Nanobody mutations against a ribosome silencing factor

The target is ribosome silencing factor from Parolsenella.

Target sequence: MTQPMDVAREAALAADAKKATDIVALDVRGLSDVADAIVVCTAANSRLASSVVDEVEDRLRSRFGLSALSVTGENDGPWVLADFGDVLVHVFSPEGRDYYRIERLWGDAPAIDVAFED

Starting nanobody, numbered sequentially along the chain: QVQLQESGGGLVQPGGSLRLSCAASGRSFRSFSAGWFRQAPGKGREFVASIDWIGDGTDYTDSVKGRFTISRDNAKNTMYLQMNNLKPEDTATYYCARAKKVSLTRGEEDYDHWGQGTQVTVSS

The predicted pose of the binder on its target:
């Protein structure tokens, strides 16, 4: 029943609710061996990065009964990865985002249309 | 369902300037690359400029390089085209569009949401 694109949308909305910036969700089916979707965002500091990850985990558990398989990089550096299996959520510091620019690896992937509150 | 609305078109003399705006509503630009196309009477729609999803990269058709500048303000959900040193051959209906992806593209087929267009007329 859980659709990876719906999971990715919810994760992006959770990140937005916690004031992450530069949020993008990409449909990487056929382009990645390890996931169906990735969500990439920027958190201004480590406290915000933790808040973003916590909100993503809470919403994905509440809505889909889905828990992270792992969360790595938290409080240790410029890059936190929350792995939900078919969906990967990357939370970067501003410096990490500029250095790694991982969304460029999938620049031709369809972007997932997220209904952000604008 | 994103809705795109161009504004800022009009009549100007050669050498003049205009700034076009494209406001998105319903959904946002901020995860997508976007672009401007134009269509002169009796001609097909042609690529003018594009900007990637975050605004780091831009691309321009040769005839507008150095005169036109595309930019975006994701917080305002708006894209812009600053057109300087306008020439009669720039006369066209200008359309903004949102692409399906994050990266730059000139391919009209990669754009799936279009504005209704705004007229730019450059004449004496």
């Amino acid at each position: 029943m859980t659709q990876p694109m719906d999971v990715a949308r919810e994760a992006a909305l959770a990140a937005d609710a916690k004031k992450a910036t530069d949020i993008v969700a990409l449909d990487v089916r056929g382009l990645s061996d390890v996931a169906d979707a990735i969500v990439v965002c920027t958190a201004a500091n480590s406290r915000l990065a933790s808040s973003v990850v916590d909100e993503v985990e809470d919403r994905l558990r509440s809505r889909f009964g889905l828990s992270a398989l792992s969360v790595t990089g938290e409080n240790d550096g410029p890059w936190v990865l929350a792995d939900f299996g078919d969906v990967l959520v990357h939370v970067f510091s501003p410096e990490g985002r500029d250095y790694y620019r991982i969304e460029r690896l999938w620049g031709d992937a369809p972007a997932i249309d997220v209904a952000f509150e604008d | 369902q994103v809705q795109l609305q161009e504004s800022g078109g009009g009549l100007v003399q050669p050498g003049g300037s205009l700034r076009l705006s494209c406001a998105a509503s319903g959904r946002s630009f901020r995860s997508f690359s976007a672009g401007w196309f134009r269509q002169a009477p009796g001609k097909g729609r042609e690529f003018v400029a594009s900007i990637d999803w975050i605004g780091d990269g831009t691309d321009y058709t040769d005839s507008v390089k150095g005169r036109f500048t595309i930019s975006r303000d994701n917080a305002k959900n708006t894209m812009y085209l600053q057109m300087n040193n306008l020439k009669p051959e720039d006369t066209a209906t200008y359309y903004c569009a949102r692409a399906k992806k994050v990266s730059l593209t000139r391919g009209e087929e990669d754009y799936d949401h279009w504005g209704q267009g705004t007229q730019v007329t450059v004449s004496s």

All structures and binding outcomes here are computed predictions, not measurements.

1. Q: What happens with Trp53Met in CDR2 and Ser103Leu in CDR3? A: Predicted affinity is far lower than for the starting design, which remains the baseline. There, Trp53 rests against target Asp22, Val24, Arg97 and Glu103, while Ser103 hydrogen-bonds to the backbone of target Gly107. The variant cannot be placed reliably, and this trial does not separate the two mutations.

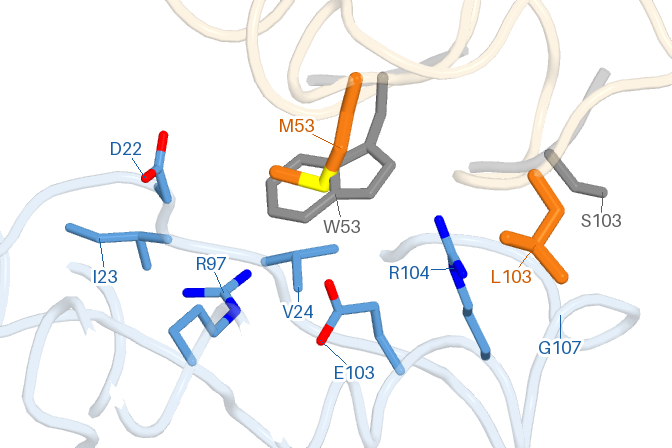
Trp53Met and Ser103Leu, with old side chains gray, new ones orange, and target residues including Val24, Glu103 and Gly107 blue. Throughout, dashed lines are the polar contacts of just the one model drawn; only those that persist from model to model count as bonds in the text.

2. Q: How do Phe32Leu in CDR1, Ile54Leu in CDR2 and Val102Met in CDR3 fare? A: The variant is predicted to bind worse. Leu32 keeps target Ala111 but loses Asp113, and residue 54 moves from target Asp22 to Arg101. Met102 reaches target Val24, Leu26, Ile102 and Glu103, yet the binder shifts and its CDR1 salt bridges rearrange, which may outweigh the added packing.

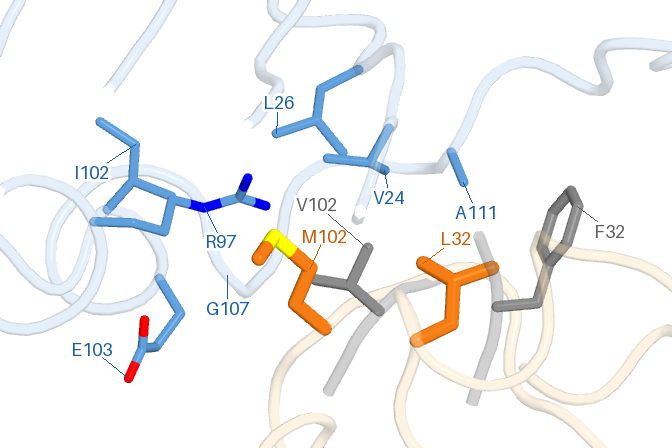
Val102Met and Phe32Leu with target Val24, Leu26, Ile102 and Ala111.

3. Q: What does Ser31Thr do in CDR1? A: Predicted affinity is lower. Ser31 hydrogen-bonds to the backbone of target Ile23. Threonine retains a hydroxyl, so its extra methyl may be awkward here, although the model is too uncertain to show this.

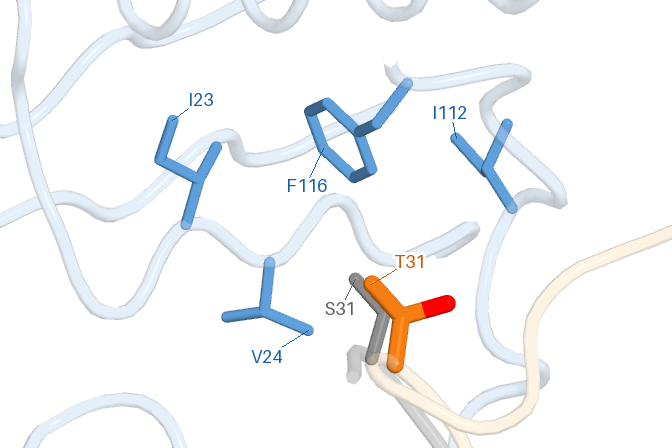
Ser31Thr with target Ile23, Val24 and Phe116.

4. Q: And Ser103Thr in CDR3? A: This design is predicted to bind more weakly. Both residues touch target Gly107 and hydrogen-bond to its backbone, so the contacts leave the drop unexplained.

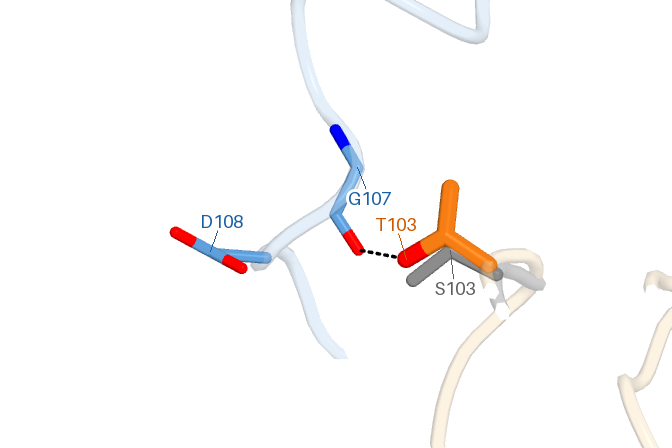
Ser103Thr with target Gly107 and Asp108.

5. Q: What follows from Phe32His in CDR1? A: The nanobody is predicted to bind worse. Phenylalanine lies against target Ala111 and Asp113, whereas the smaller, more polar histidine keeps only Ala111. Binder Arg27 also switches its salt bridge from target Asp113 to Asp16, which binder Arg30 releases. The phenyl ring may help organize this loop.

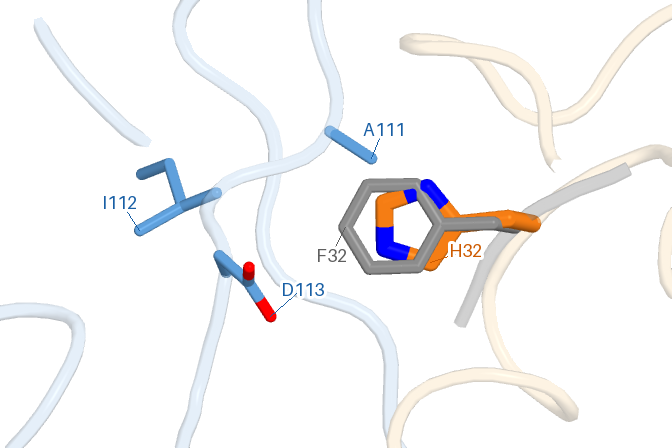
Phe32His with target Ala111, Ile112 and Asp113.

6. Q: How does Phe32Trp pair with Ser103Ile? A: Predicted affinity is much lower. Both mutations add bulk, one beside target Ala111 and Asp113, the other in place of the hydroxyl that bonds to target Gly107. Crowding is plausible, but no dependable bound structure emerges.

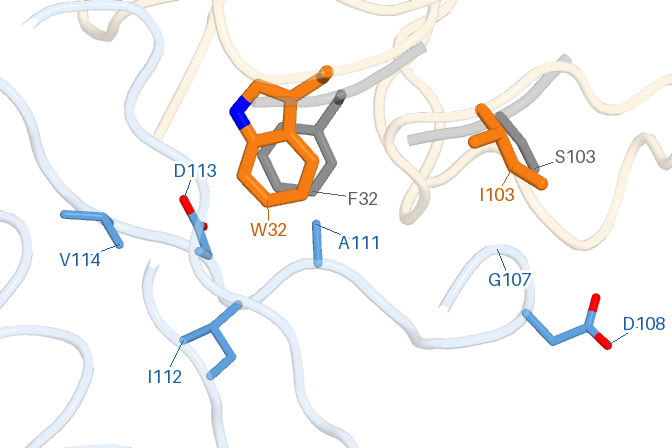
Phe32Trp and Ser103Ile with target Gly107, Ala111 and Asp113.

7. Q: What about Arg27Lys, Ser31Leu and Phe32Trp, all in CDR1? A: The combination is predicted to bind far more weakly. Baseline Arg27 forms a salt bridge with target Asp113 and touches Ala115. Lysine preserves the charge, but Leu31 has no hydroxyl for target Ile23, and Trp32 needs more room. With the new contacts unresolved, no single mutation can be blamed.

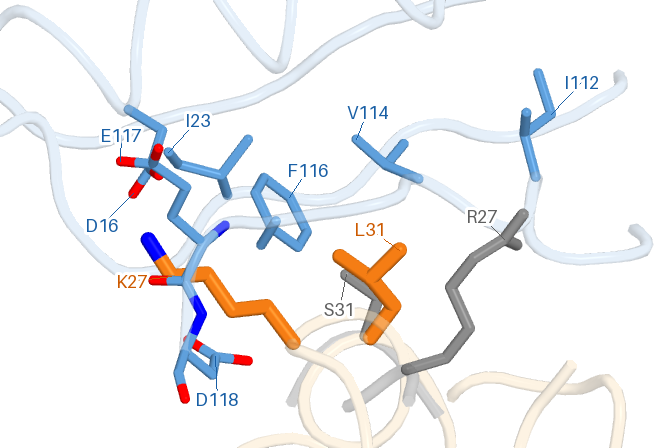
Arg27Lys and Ser31Leu overlaid on the earlier design's pose, with target Asp16, Ile23 and Phe116.

8. Q: What is the effect of Lys101Tyr in CDR3? A: The variant is predicted to bind much worse. Lys101 lies along target Asp108 and forms a salt bridge that neutral tyrosine cannot make. That loss is a likely cause, though the variant's position on the target is uncertain.

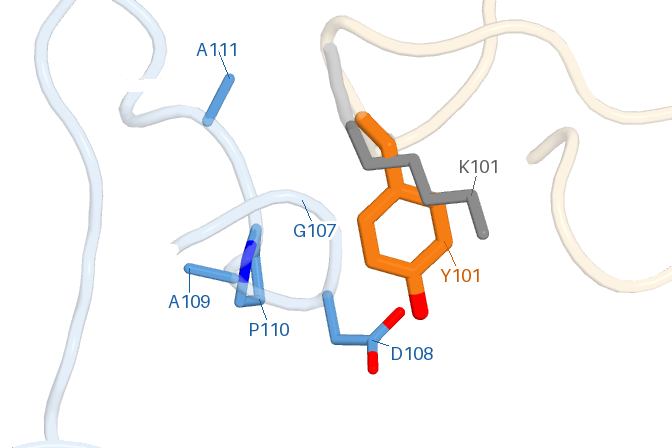
Lys101Tyr with target Asp108, Ala109 and Pro110.

9. Q: What happens with Trp53Tyr and Ile54Arg in CDR2? A: Predicted affinity is higher, and this becomes the baseline. Tyr53 keeps tryptophan's packing against target Val24 and Glu103 while adding hydrogen bonds to Arg97 and Glu103. Arg54 still touches target Asp22 and now forms salt bridges with Asp22 and Asp98, despite the nearby positive charge of target Arg97. Polar groups seem to suit this charged patch, but neither mutation is tested alone.

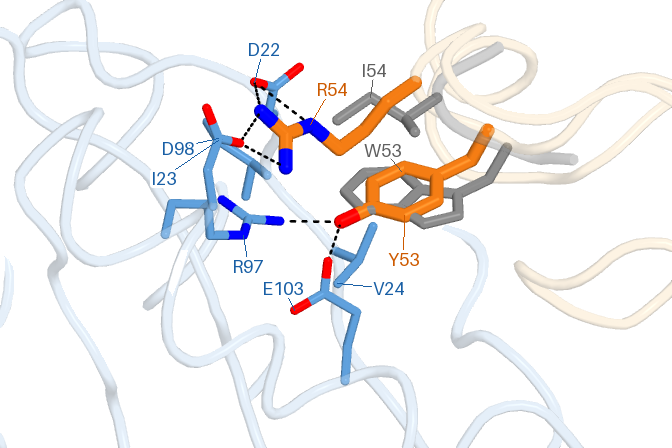
Trp53Tyr and Ile54Arg with target Asp22, Arg97, Asp98 and Glu103.

10. Q: How do Gly57Thr in CDR2 and Val102Ile and Gly107Ser in CDR3 fare? A: The design is predicted to bind more tightly, so all three carry forward. Baseline Val102 touches only target Val24, while the larger Ile102 also reaches Leu26, Glu103 and Gly107. Thr57 just grazes target Arg104, and binder Ser107 makes no lasting contact. Fuller hydrophobic packing is a plausible reason, though the contributions are not separated.

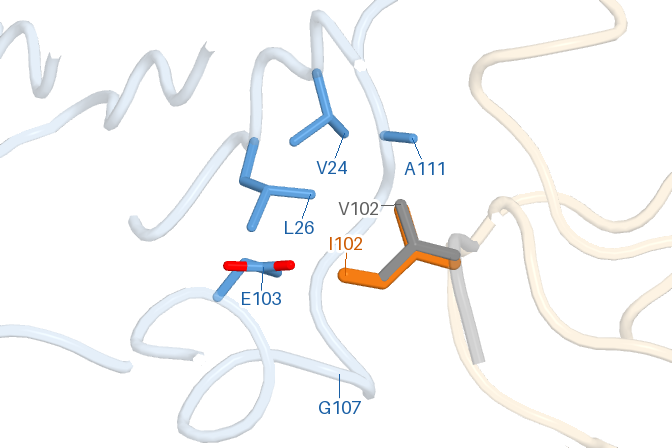
Val102Ile with target Val24, Leu26, Glu103 and Gly107.

11. Q: What results from Arg27His with Lys101Tyr? A: Predicted affinity is lower. Residue 27 leaves target Phe116, Glu117 and Asp118 for Asp113 and Ala115. Tyr101 spreads over target Asp108, Ala109 and Pro110 without lysine's salt bridge, and binder Ser103 loses its hydrogen bond. Removing two positive charges probably suits this acidic surface poorly.

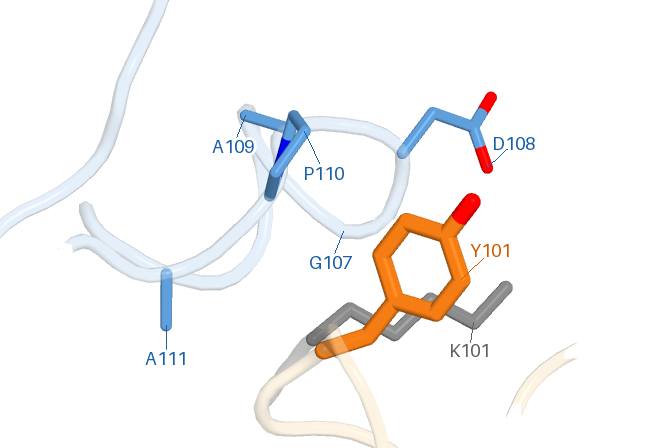
Lys101Tyr with target Asp108, Ala109 and Pro110.

12. Q: What do Ser31Tyr, Tyr53Asp and Arg54Lys do together? A: The nanobody is predicted to bind far worse, and its placement is unreliable. Tyr31 adds a large ring where serine bonds to target Ile23. Asp53 replaces the ring beside target Glu103 with a potentially repelling charge, and Lys54 may span target Asp22 and Asp98 less readily than arginine. Any of these could contribute.

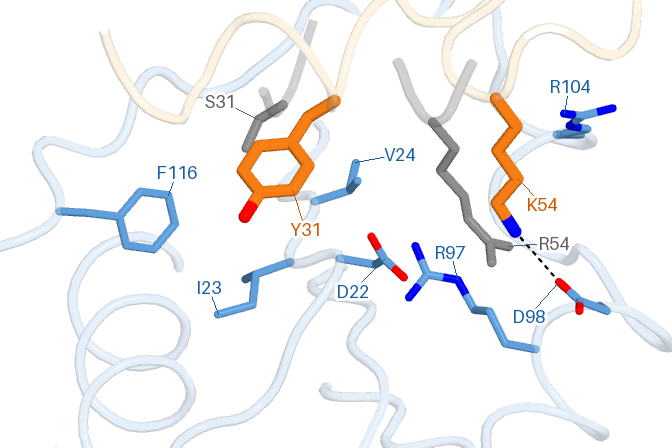
Arg54Lys and Ser31Tyr with target Asp22, Ile23 and Asp98.

13. Q: What does Phe29Leu do in CDR1? A: The variant is predicted to bind better and becomes the baseline. Neither residue makes sustained contact with the target. However, binder Arg27 leaves target Phe116 and regains its contact with Ala115 and salt bridge with Asp113, while binder Ser28 loses its hydrogen bond to that aspartate. The benefit may come indirectly, through loop shape.

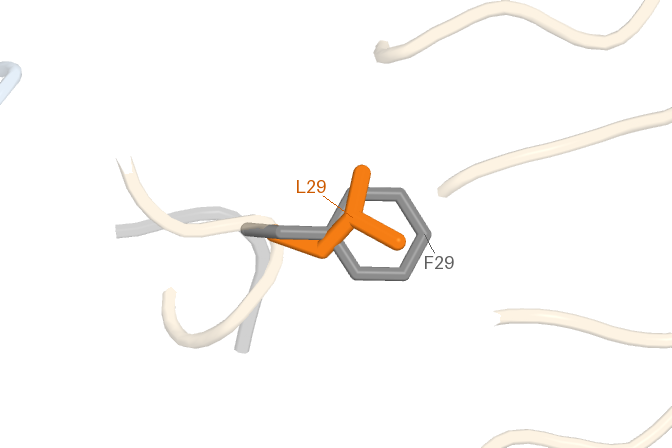
Phe29Leu, with no target residue near enough to draw.

14. Q: How does Ser31Met pair with Phe32Val? A: This design is predicted to bind more weakly. Met31 touches target Val24, Val114 and Phe116 but gives up the hydrogen bond to Ile23. Val32 only brushes target Ala111 and misses Asp113. The new packing apparently cannot make up for the lost hydroxyl and ring.

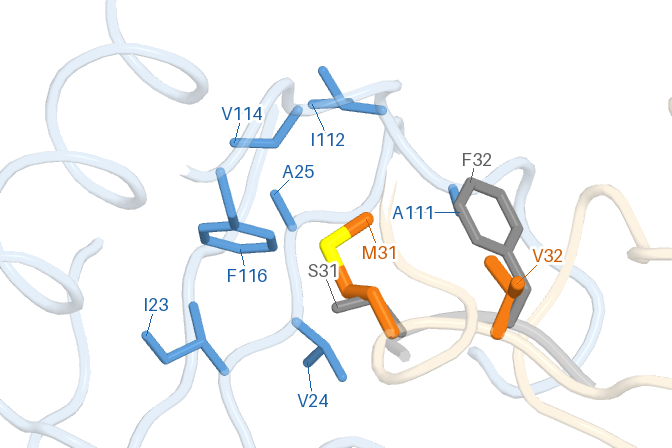
Ser31Met and Phe32Val with target Ile23, Ala111, Val114 and Phe116.

15. Q: What about Arg30Ser with Phe32Trp in CDR1? A: Predicted affinity is lower. Arg30 forms salt bridges with target Asp16 and Asp118 and leans on Phe116, and serine keeps none of this. Trp32 retains phenylalanine's contacts and adds target Ile112. The lost bridges may be the main cost, but tryptophan could share responsibility.

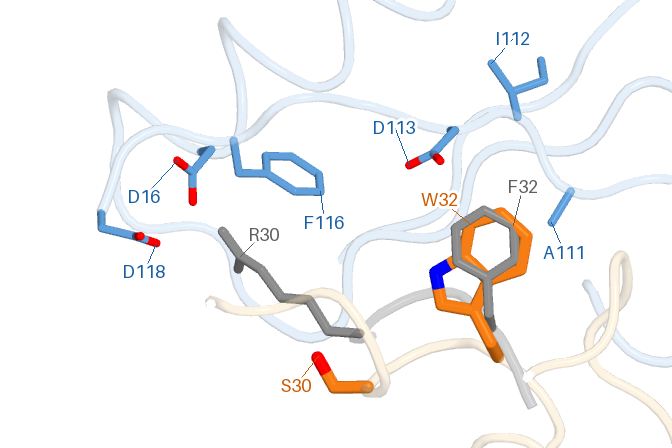
Phe32Trp and Arg30Ser with target Asp16, Ile112 and Asp118.

16. Q: What does Ser103Leu do alone? A: Predicted affinity is about the same, and the baseline keeps serine. Leucine still touches target Gly107 but loses the hydrogen bond, suggesting that bond is dispensable here. This casts suspicion on Trp53Met in trial 1, although the baselines differ.

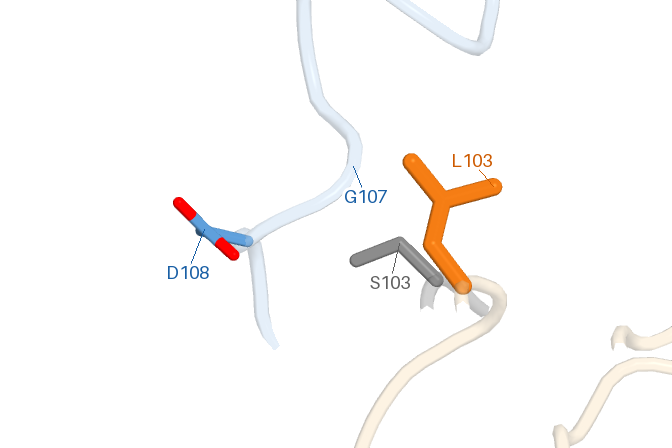
Ser103Leu with target Gly107 and Asp108.

The best design comes from trial 13 and is predicted to bind far more tightly than the start. It carries Phe29Leu, Trp53Tyr, Ile54Arg, Gly57Thr, Val102Ile and Gly107Ser.

Final sequence: QVQLQESGGGLVQPGGSLRLSCAASGRSLRSFSAGWFRQAPGKGREFVASIDYRGDTTDYTDSVKGRFTISRDNAKNTMYLQMNNLKPEDTATYYCARAKKISLTRSEEDYDHWGQGTQVTVSS

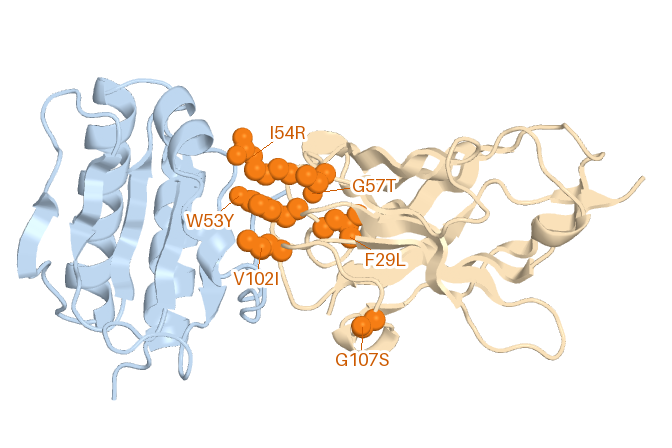
The final complex, with the target pale blue, the binder pale orange and mutated side chains as orange spheres.

Against this target, the predictions favor positive side chains facing its aspartates: binder Arg27 and Arg98 at Asp113, Arg30 at Asp16 and Asp118, Arg54 at Asp22 and Asp98, and Lys101 at Asp108. They also favor a small hydroxyl at binder position 31, phenylalanine at 32, a hydrogen-bonding aromatic at 53 and isoleucine at 102, where it meets target Val24 and Leu26. Leucine at binder position 29 appears to help indirectly.

Designs that remove positive charges, enlarge binder residue 31, replace Phe32 or drop the ring at 53 are predicted to bind worse, though much of that evidence comes from combined mutations. Binder position 103 tolerates leucine, while threonine lowers predicted affinity. Extra packing is a poor guide when it comes at the price of a salt bridge.